Side-chain substitutions in a minibinder against RusA endonuclease

Our target is RusA endonuclease, with this sequence: MKVNFTIDGEPKAKARPRMSTANGKAYTPDQTILYENWIRLMYNSTVKHFFEGNVKMTVICYFDITKKDREALQKNKVNTKAYKNAIDKVEGLIRPNKKPDLDNIIKSVADSLNGIAYKDDSQIVEVVSKKYYSDRPRVEVELEDVS

We start from this minibinder: SQEEIAKEMVRKFFELMAFMAEVEANGGTPGGDEEFKKRIKAYQRLMLKHLKKPKHFNLFRRVLNKAMQ

Co-folded model of the target and the binder:
Amino acid sequence: MKVNFTIDGEPKAKARPRMSTANGKAYTPDQTILYENWIRLMYNSTVKHFFEGNVKMTVICYFDITKKDREALQKNKVNTKAYKNAIDKVEGLIRPNKKPDLDNIIKSVADSLNGIAYKDDSQIVEVVSKKYYSDRPRVEVELEDVS
Amino acid sequence: SQEEIAKEMVRKFFELMAFMAEVEANGGTPGGDEEFKKRIKAYQRLMLKHLKKPKHFNLFRRVLNKAMQ
Repeated sequence: MKVNFTIDGEPKAKARPRMSTANGKAYTPDQTILYENWIRLMYNSTVKHFFEGNVKMTVICYFDITKKDREALQKNKVNTKAYKNAIDKVEGLIRPNKKPDLDNIIKSVADSLNGIAYKDDSQIVEVVSKKYYSDRPRVEVELEDVS
Repeated sequence: SQEEIAKEMVRKFFELMAFMAEVEANGGTPGGDEEFKKRIKAYQRLMLKHLKKPKHFNLFRRVLNKAMQ
């Protein structure tokens, strides 16, 4: 079984739990809860499958390009440095080397799908992940049975 | 009631997805569309307001699944 879904929006990492000084318990920040529920919603609205066995997860992250990049592409002046830089980004020749880190994004996606796509993310035995720029910021996720 | 909230959130989700499909049909890119970005942020704010607790999100998920059958 192989399924795909899209998490629209700029890739985000799982925030570290915060510690309450009042009771010493860890708390998950609201922004993390929001993104996790967004991931769950995107999976649940696209896919009607629950993985019982080993899973391969592919996570392709598309970071947003700048307004300058968009303007350069719209002007379509192909011999300019600005156009060549913008096209190299969207064609995958220039990669994002900025936060959030791939491992943190993978963790966010994997944890969010516990009890939804699979019982536990320990079922994930193989991971492939890449970073790109795009004019449509998103995370593309693929889950596949590995037997 | 929380069930009525869940049904309203499902209706708004379908409206959001319908808008995304309209952007695509017009040759746009949803993730790069400024109006779609605003609608996502507004919907996500409602999710935080109404669906933050696991029991409320799980009820919403069940209502969504029925509506998608």

Every structure here is computed, and every outcome comes from comparing predicted interfaces, with nothing measured at the bench.

We begin with F57Y, in the binder's third helix, where the phenylalanine lies against target N37 and R40. The variant scores far below the starting design, which remains our reference, the best design so far. With tyrosine, the binder cannot be placed reliably on the target. The only addition is a hydroxyl, so perhaps this spot lacks the room or the hydrogen-bond partner for it.

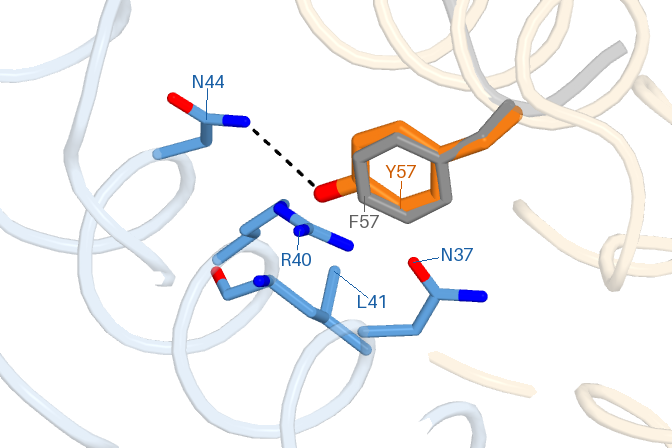
F57Y is shown with the old side chain in gray, the new one in orange, and target N37, R40, L41 and N44 in blue. The close-ups each come from a single predicted structure, whose polar contacts are dashed; the text counts only contacts that most of the models share.

The next step is G28Y+N65L. Binder G28 is in a loop and has no consistent target contact, while N65, in the third helix, hydrogen-bonds to target N44. Predicted affinity is much higher, and this becomes the reference. Yet Y28 finds no steady partner here, and L65 only grazes target N44. Elsewhere, binder K52 now packs against target D30. These contacts do not explain so large a gain, and we cannot divide the credit between the substitutions.

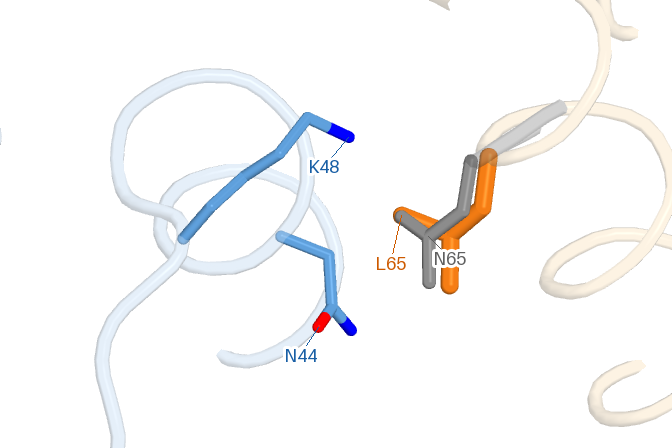
N65L is shown beside target N44 and K48.

Now take F13L, in the first helix, where the ring rests on target L41, M42 and S45. The modelled interaction gets much weaker. Leucine holds on to L41 alone, binder Y43 shifts from target W38 to L41, and binder K52 loses its packing on target D30. Leucine is still hydrophobic, but it probably lacks the breadth to cover this patch.

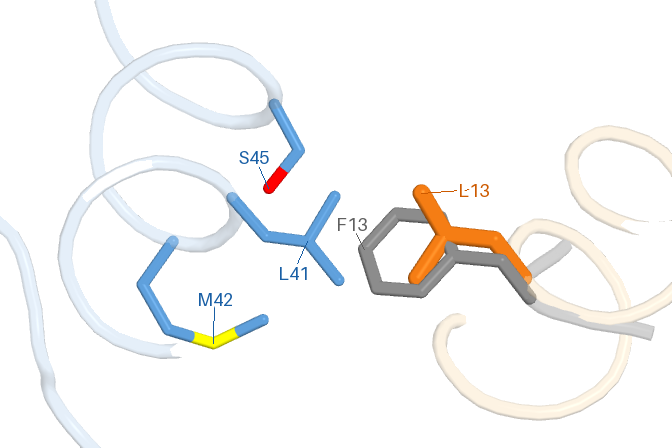
F13L is shown facing target L41, M42 and S45.

Back on the reference, we try F13T+E24W. Binder F13 covers that same patch, and E24, further along the first helix, just brushes target R136. The pair ranks worse. Threonine hardly reaches target L41 and S45, although W24 now lies against R136 and binder L16 picks up target W38. Losing the F13 ring is again the likely cost. The new packing may soften the loss, but we never see E24W alone.

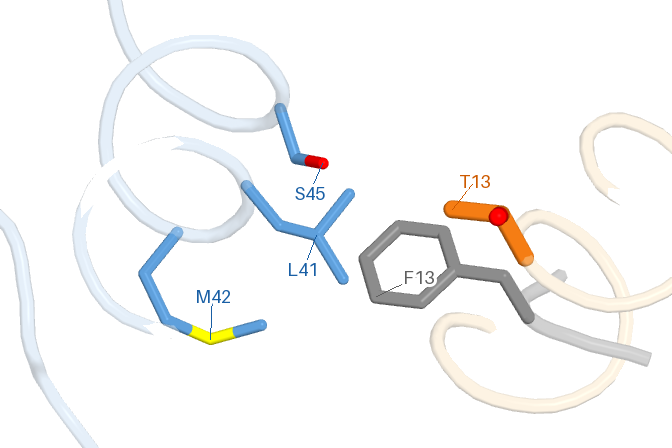
F13T is shown with target L41, M42 and S45.

We move to the second helix for Y43I, at a tyrosine that leans on target W38. Here predicted affinity is far lower. Isoleucine makes only glancing contact with the tryptophan, which suggests that a short, branched side chain cannot match the reach and flat surface of an aromatic ring.

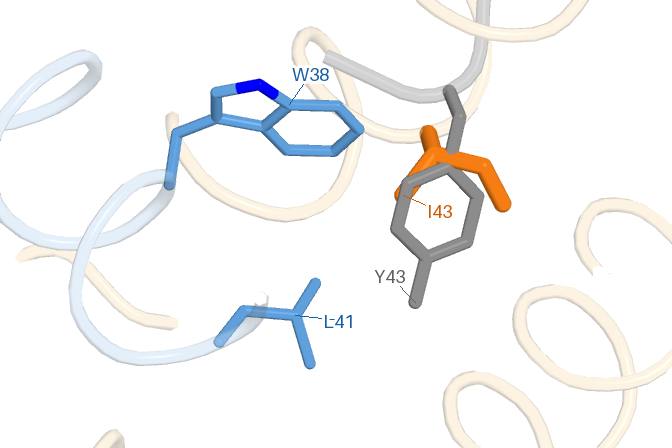
Y43I is shown next to target W38 and L41.

What about R61W? This arginine, in the third helix, both packs against target N44 and hydrogen-bonds to it. The variant ranks far worse than the reference, and the prediction settles on no dependable complex. A plausible reading is that the target's amide suits a flexible hydrogen-bond donor, and that a bulky, rigid indole cannot adopt the same geometry.

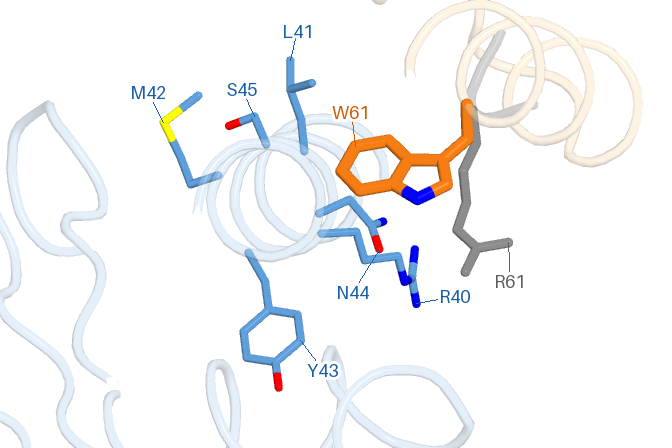
R61W is laid onto the earlier design's pose, near target R40, L41, N44 and S45.

In K37R+Q44N, both substitutions fall in the second helix. Binder K37 forms a salt bridge with target D64 while sitting near the like charge of target R70, and binder Q44 rests on target L34 and W38. Together they score far below the reference. The binder's position becomes uncertain, so we have no new contacts to read. Asparagine may be too short to pack as glutamine does, or arginine may sit poorly near R70.

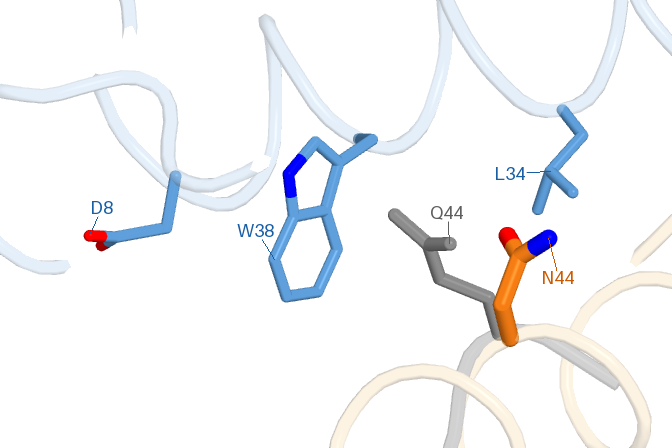
Q44N is overlaid on the earlier design's pose, with target D8, L34 and W38.

We stay on that helix for Q44V+L48R. Binder Q44 touches target L34 and W38, and L48 touches target D30 and L34. The modelled interaction gets far weaker, again without a trustworthy placement. Arginine might have paired with D30, but we have no evidence that it does. Both pairs that shorten Q44 fare badly, which hints that its length matters, though each carries a second substitution that could be responsible.

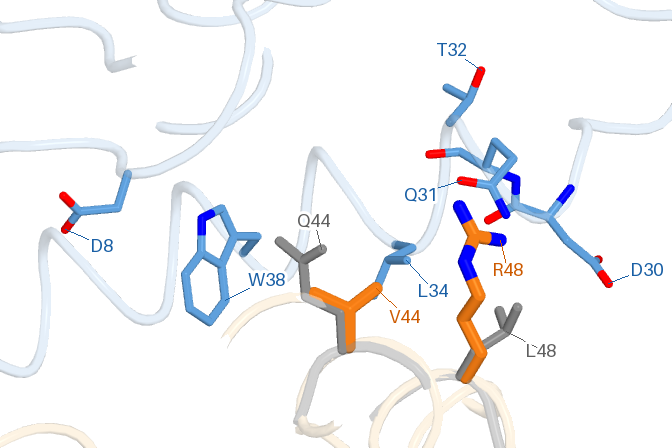
Q44V+L48R is laid onto the earlier design's pose, with target residues including D30, L34 and W38.

Next comes Y28F+F57V. In the reference, the binder's loop residue Y28 has no regular partner, while F57 lies on target N37 and R40. Predicted affinity is much lower, and no clear binding arrangement emerges. Given what we saw with F57Y, suspicion falls on valine, which would fill much less space than the ring. We cannot rule out a contribution from Y28F.

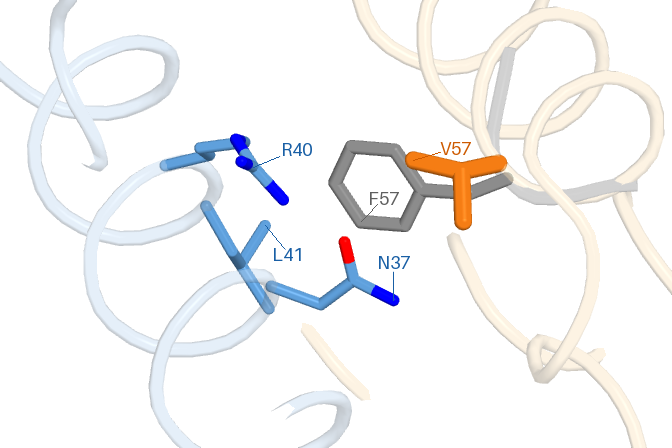
F57V is superimposed on the earlier design's pose, beside target N37, R40 and L41.

With I40L we change a second-helix residue that sits against target W38. The variant ranks about level with the reference, which we keep. Leucine meets the same tryptophan, and binder F13 now touches it too. Apparently either branching pattern supplies enough nonpolar surface here.

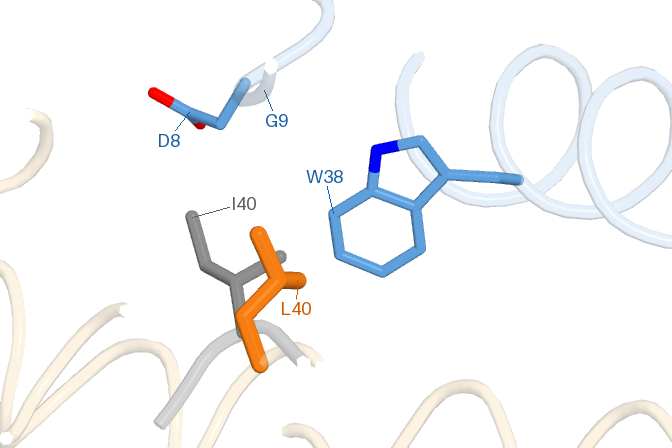
I40L is shown with target D8, G9 and W38.

Now consider D33L, early in the second helix, where the aspartate makes no lasting contact with the target. This one scores above the reference and takes its place. Leucine packs against D135 and R136 in a target loop, and binder M17 gains contact with target M42. Charged residues have nonpolar stretches too, and leucine probably uses them. Removing a negative charge near target D135 may also help.

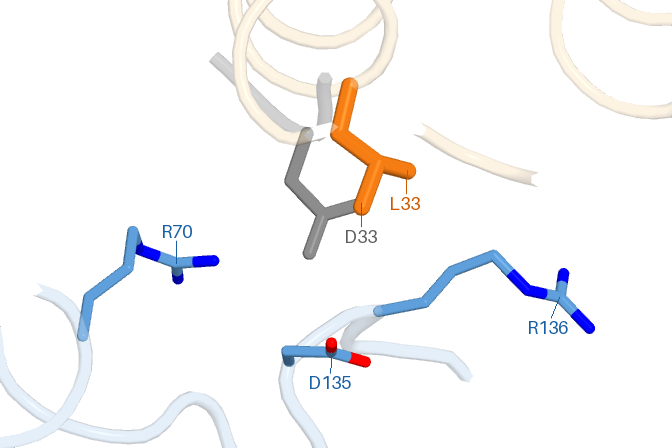
D33L is shown near target R70, D135 and R136.

On that design we make M20R+I40R. Binder M20, in the first helix, only skims target D8 and R136, and binder I40 rests on target W38. The modelled interaction gets stronger, so both substitutions are carried forward. R20 packs against target D8 and forms a salt bridge with it, while the binder's new R40 keeps the W38 contact and reaches D8 as well. Elsewhere, binder F13 gains target W38 and binder M68 gains target K48, but binder K37 loses its salt bridge to target D64. Positive charge around D8 is the likely benefit, although neither arginine is added alone.

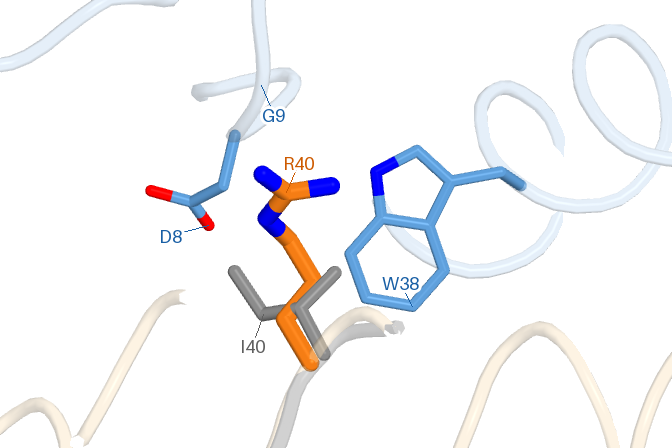
I40R is shown alongside target D8, G9 and W38.

M17F changes a first-helix methionine that is only lightly in touch with target M42 in this reference. Predicted affinity is essentially unchanged, and we keep methionine. The ring does settle against M42, but binder F13 loses its contact with target W38, so the gain and the loss may cancel.

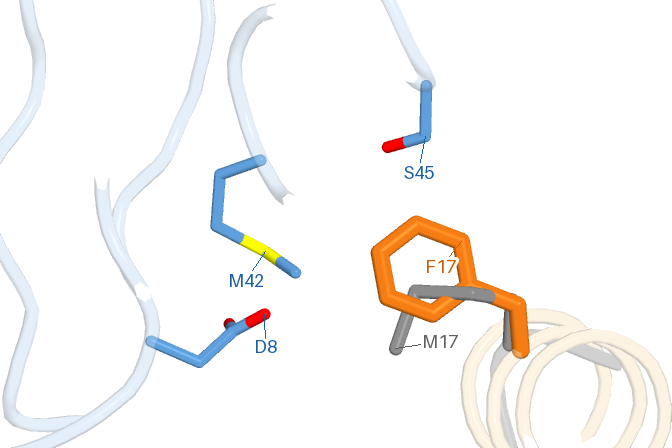
M17F is shown among target D8, M42 and S45.

We return to binder position 40 with R40K, where the arginine lies against target D8 and W38. The two versions score about the same, and the reference stands. Lysine preserves both contacts, presumably because it also offers a long nonpolar stem with a positive tip.

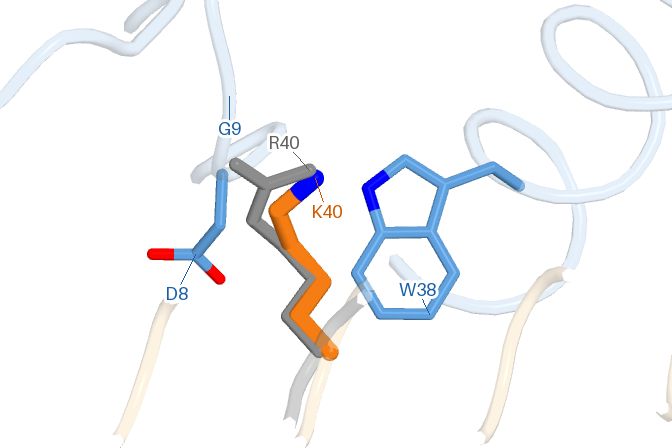
Binder R40K is shown with target D8, G9 and W38.

L65Q revisits the third helix, where leucine makes only marginal contact with target N44. The modelled interaction holds steady, so leucine stays. Glutamine hydrogen-bonds to the backbone of N44, while binder R61 stops packing on that residue, perhaps an even trade. This also suggests that the earlier gain from G28Y+N65L does not require a hydrophobic residue at position 65.

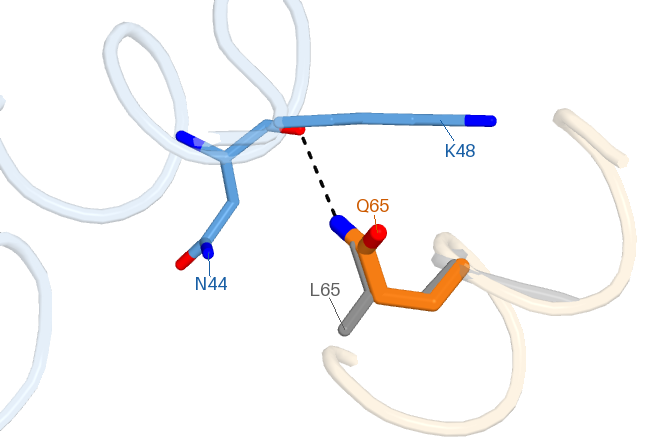
L65Q is shown beside target N44 and K48.

Then we have R20K+P30A. Binder R20 packs against target D8 and pairs with its charge, and P30, at the start of the second helix, touches target Q74. The variant ranks neither appreciably better nor worse, and we leave the reference as it is. Lysine keeps both the packing and the salt bridge, while alanine scarcely reaches Q74. It seems that either positive residue can serve D8 and that the proline contact adds little, unless the two effects offset each other.

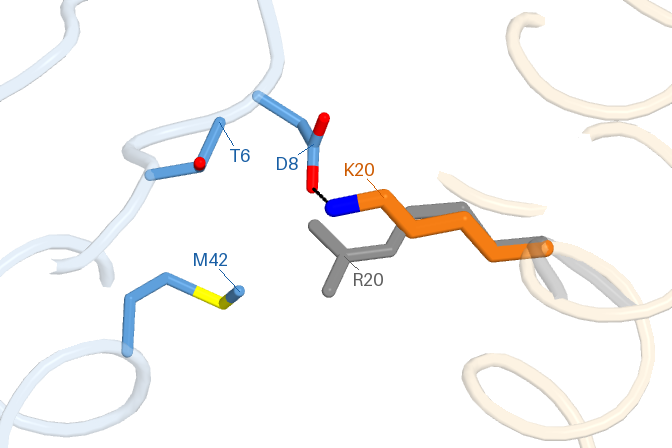
R20K is shown with target T6, D8 and M42.

The best design of the series therefore carries M20R+G28Y+D33L+I40R+N65L. It ranks far better than the start, and its interface is predicted with confidence.

Here is its sequence: SQEEIAKEMVRKFFELMAFRAEVEANGYTPGGLEEFKKRRKAYQRLMLKHLKKPKHFNLFRRVLLKAMQ

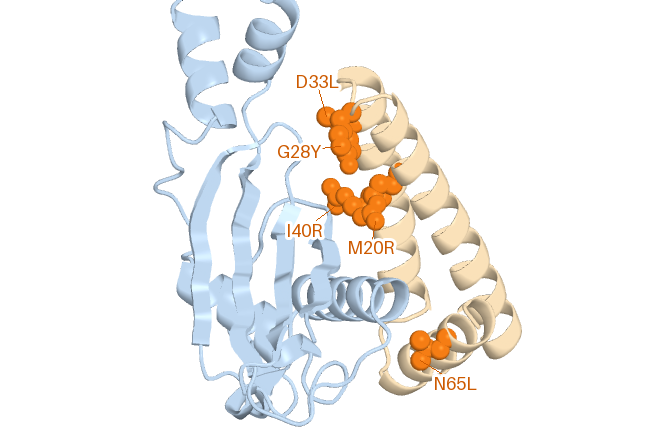
The whole final complex is shown with the target in pale blue, the binder in pale orange, and the side chains that differ from the start as orange spheres.

So what does this target want from a binder? The predictions favor broad coverage of the target helix that carries L34, N37, W38 and L41, with aromatic rings in key places: binder F13 across target W38, L41, M42 and S45, binder Y43 on W38, and binder F57 on target N37 and R40. They also favor keeping binder R61 as a hydrogen-bond partner for target N44, and probably the full length of binder Q44. Binder M47 and F60 pack on the same helix and K52 pairs with target D30, though no step tests them.

Around that core, the predictions favor a nonpolar side chain at binder position 33, against target D135 and R136, and long, positive side chains at 20 and 40, near target D8, where lysine appears to do about as well as arginine. They favor G28Y+N65L as a pair, with Y28 lying on target R136 in the final complex and glutamine an acceptable alternative at 65.

What they advise against is a smaller side chain at binder position 13 or 43, tyrosine and probably valine at 57, tryptophan at 61 and, less certainly, a shorter residue at 44. In this core, even a substitution that looks conservative can sharply lower predicted affinity.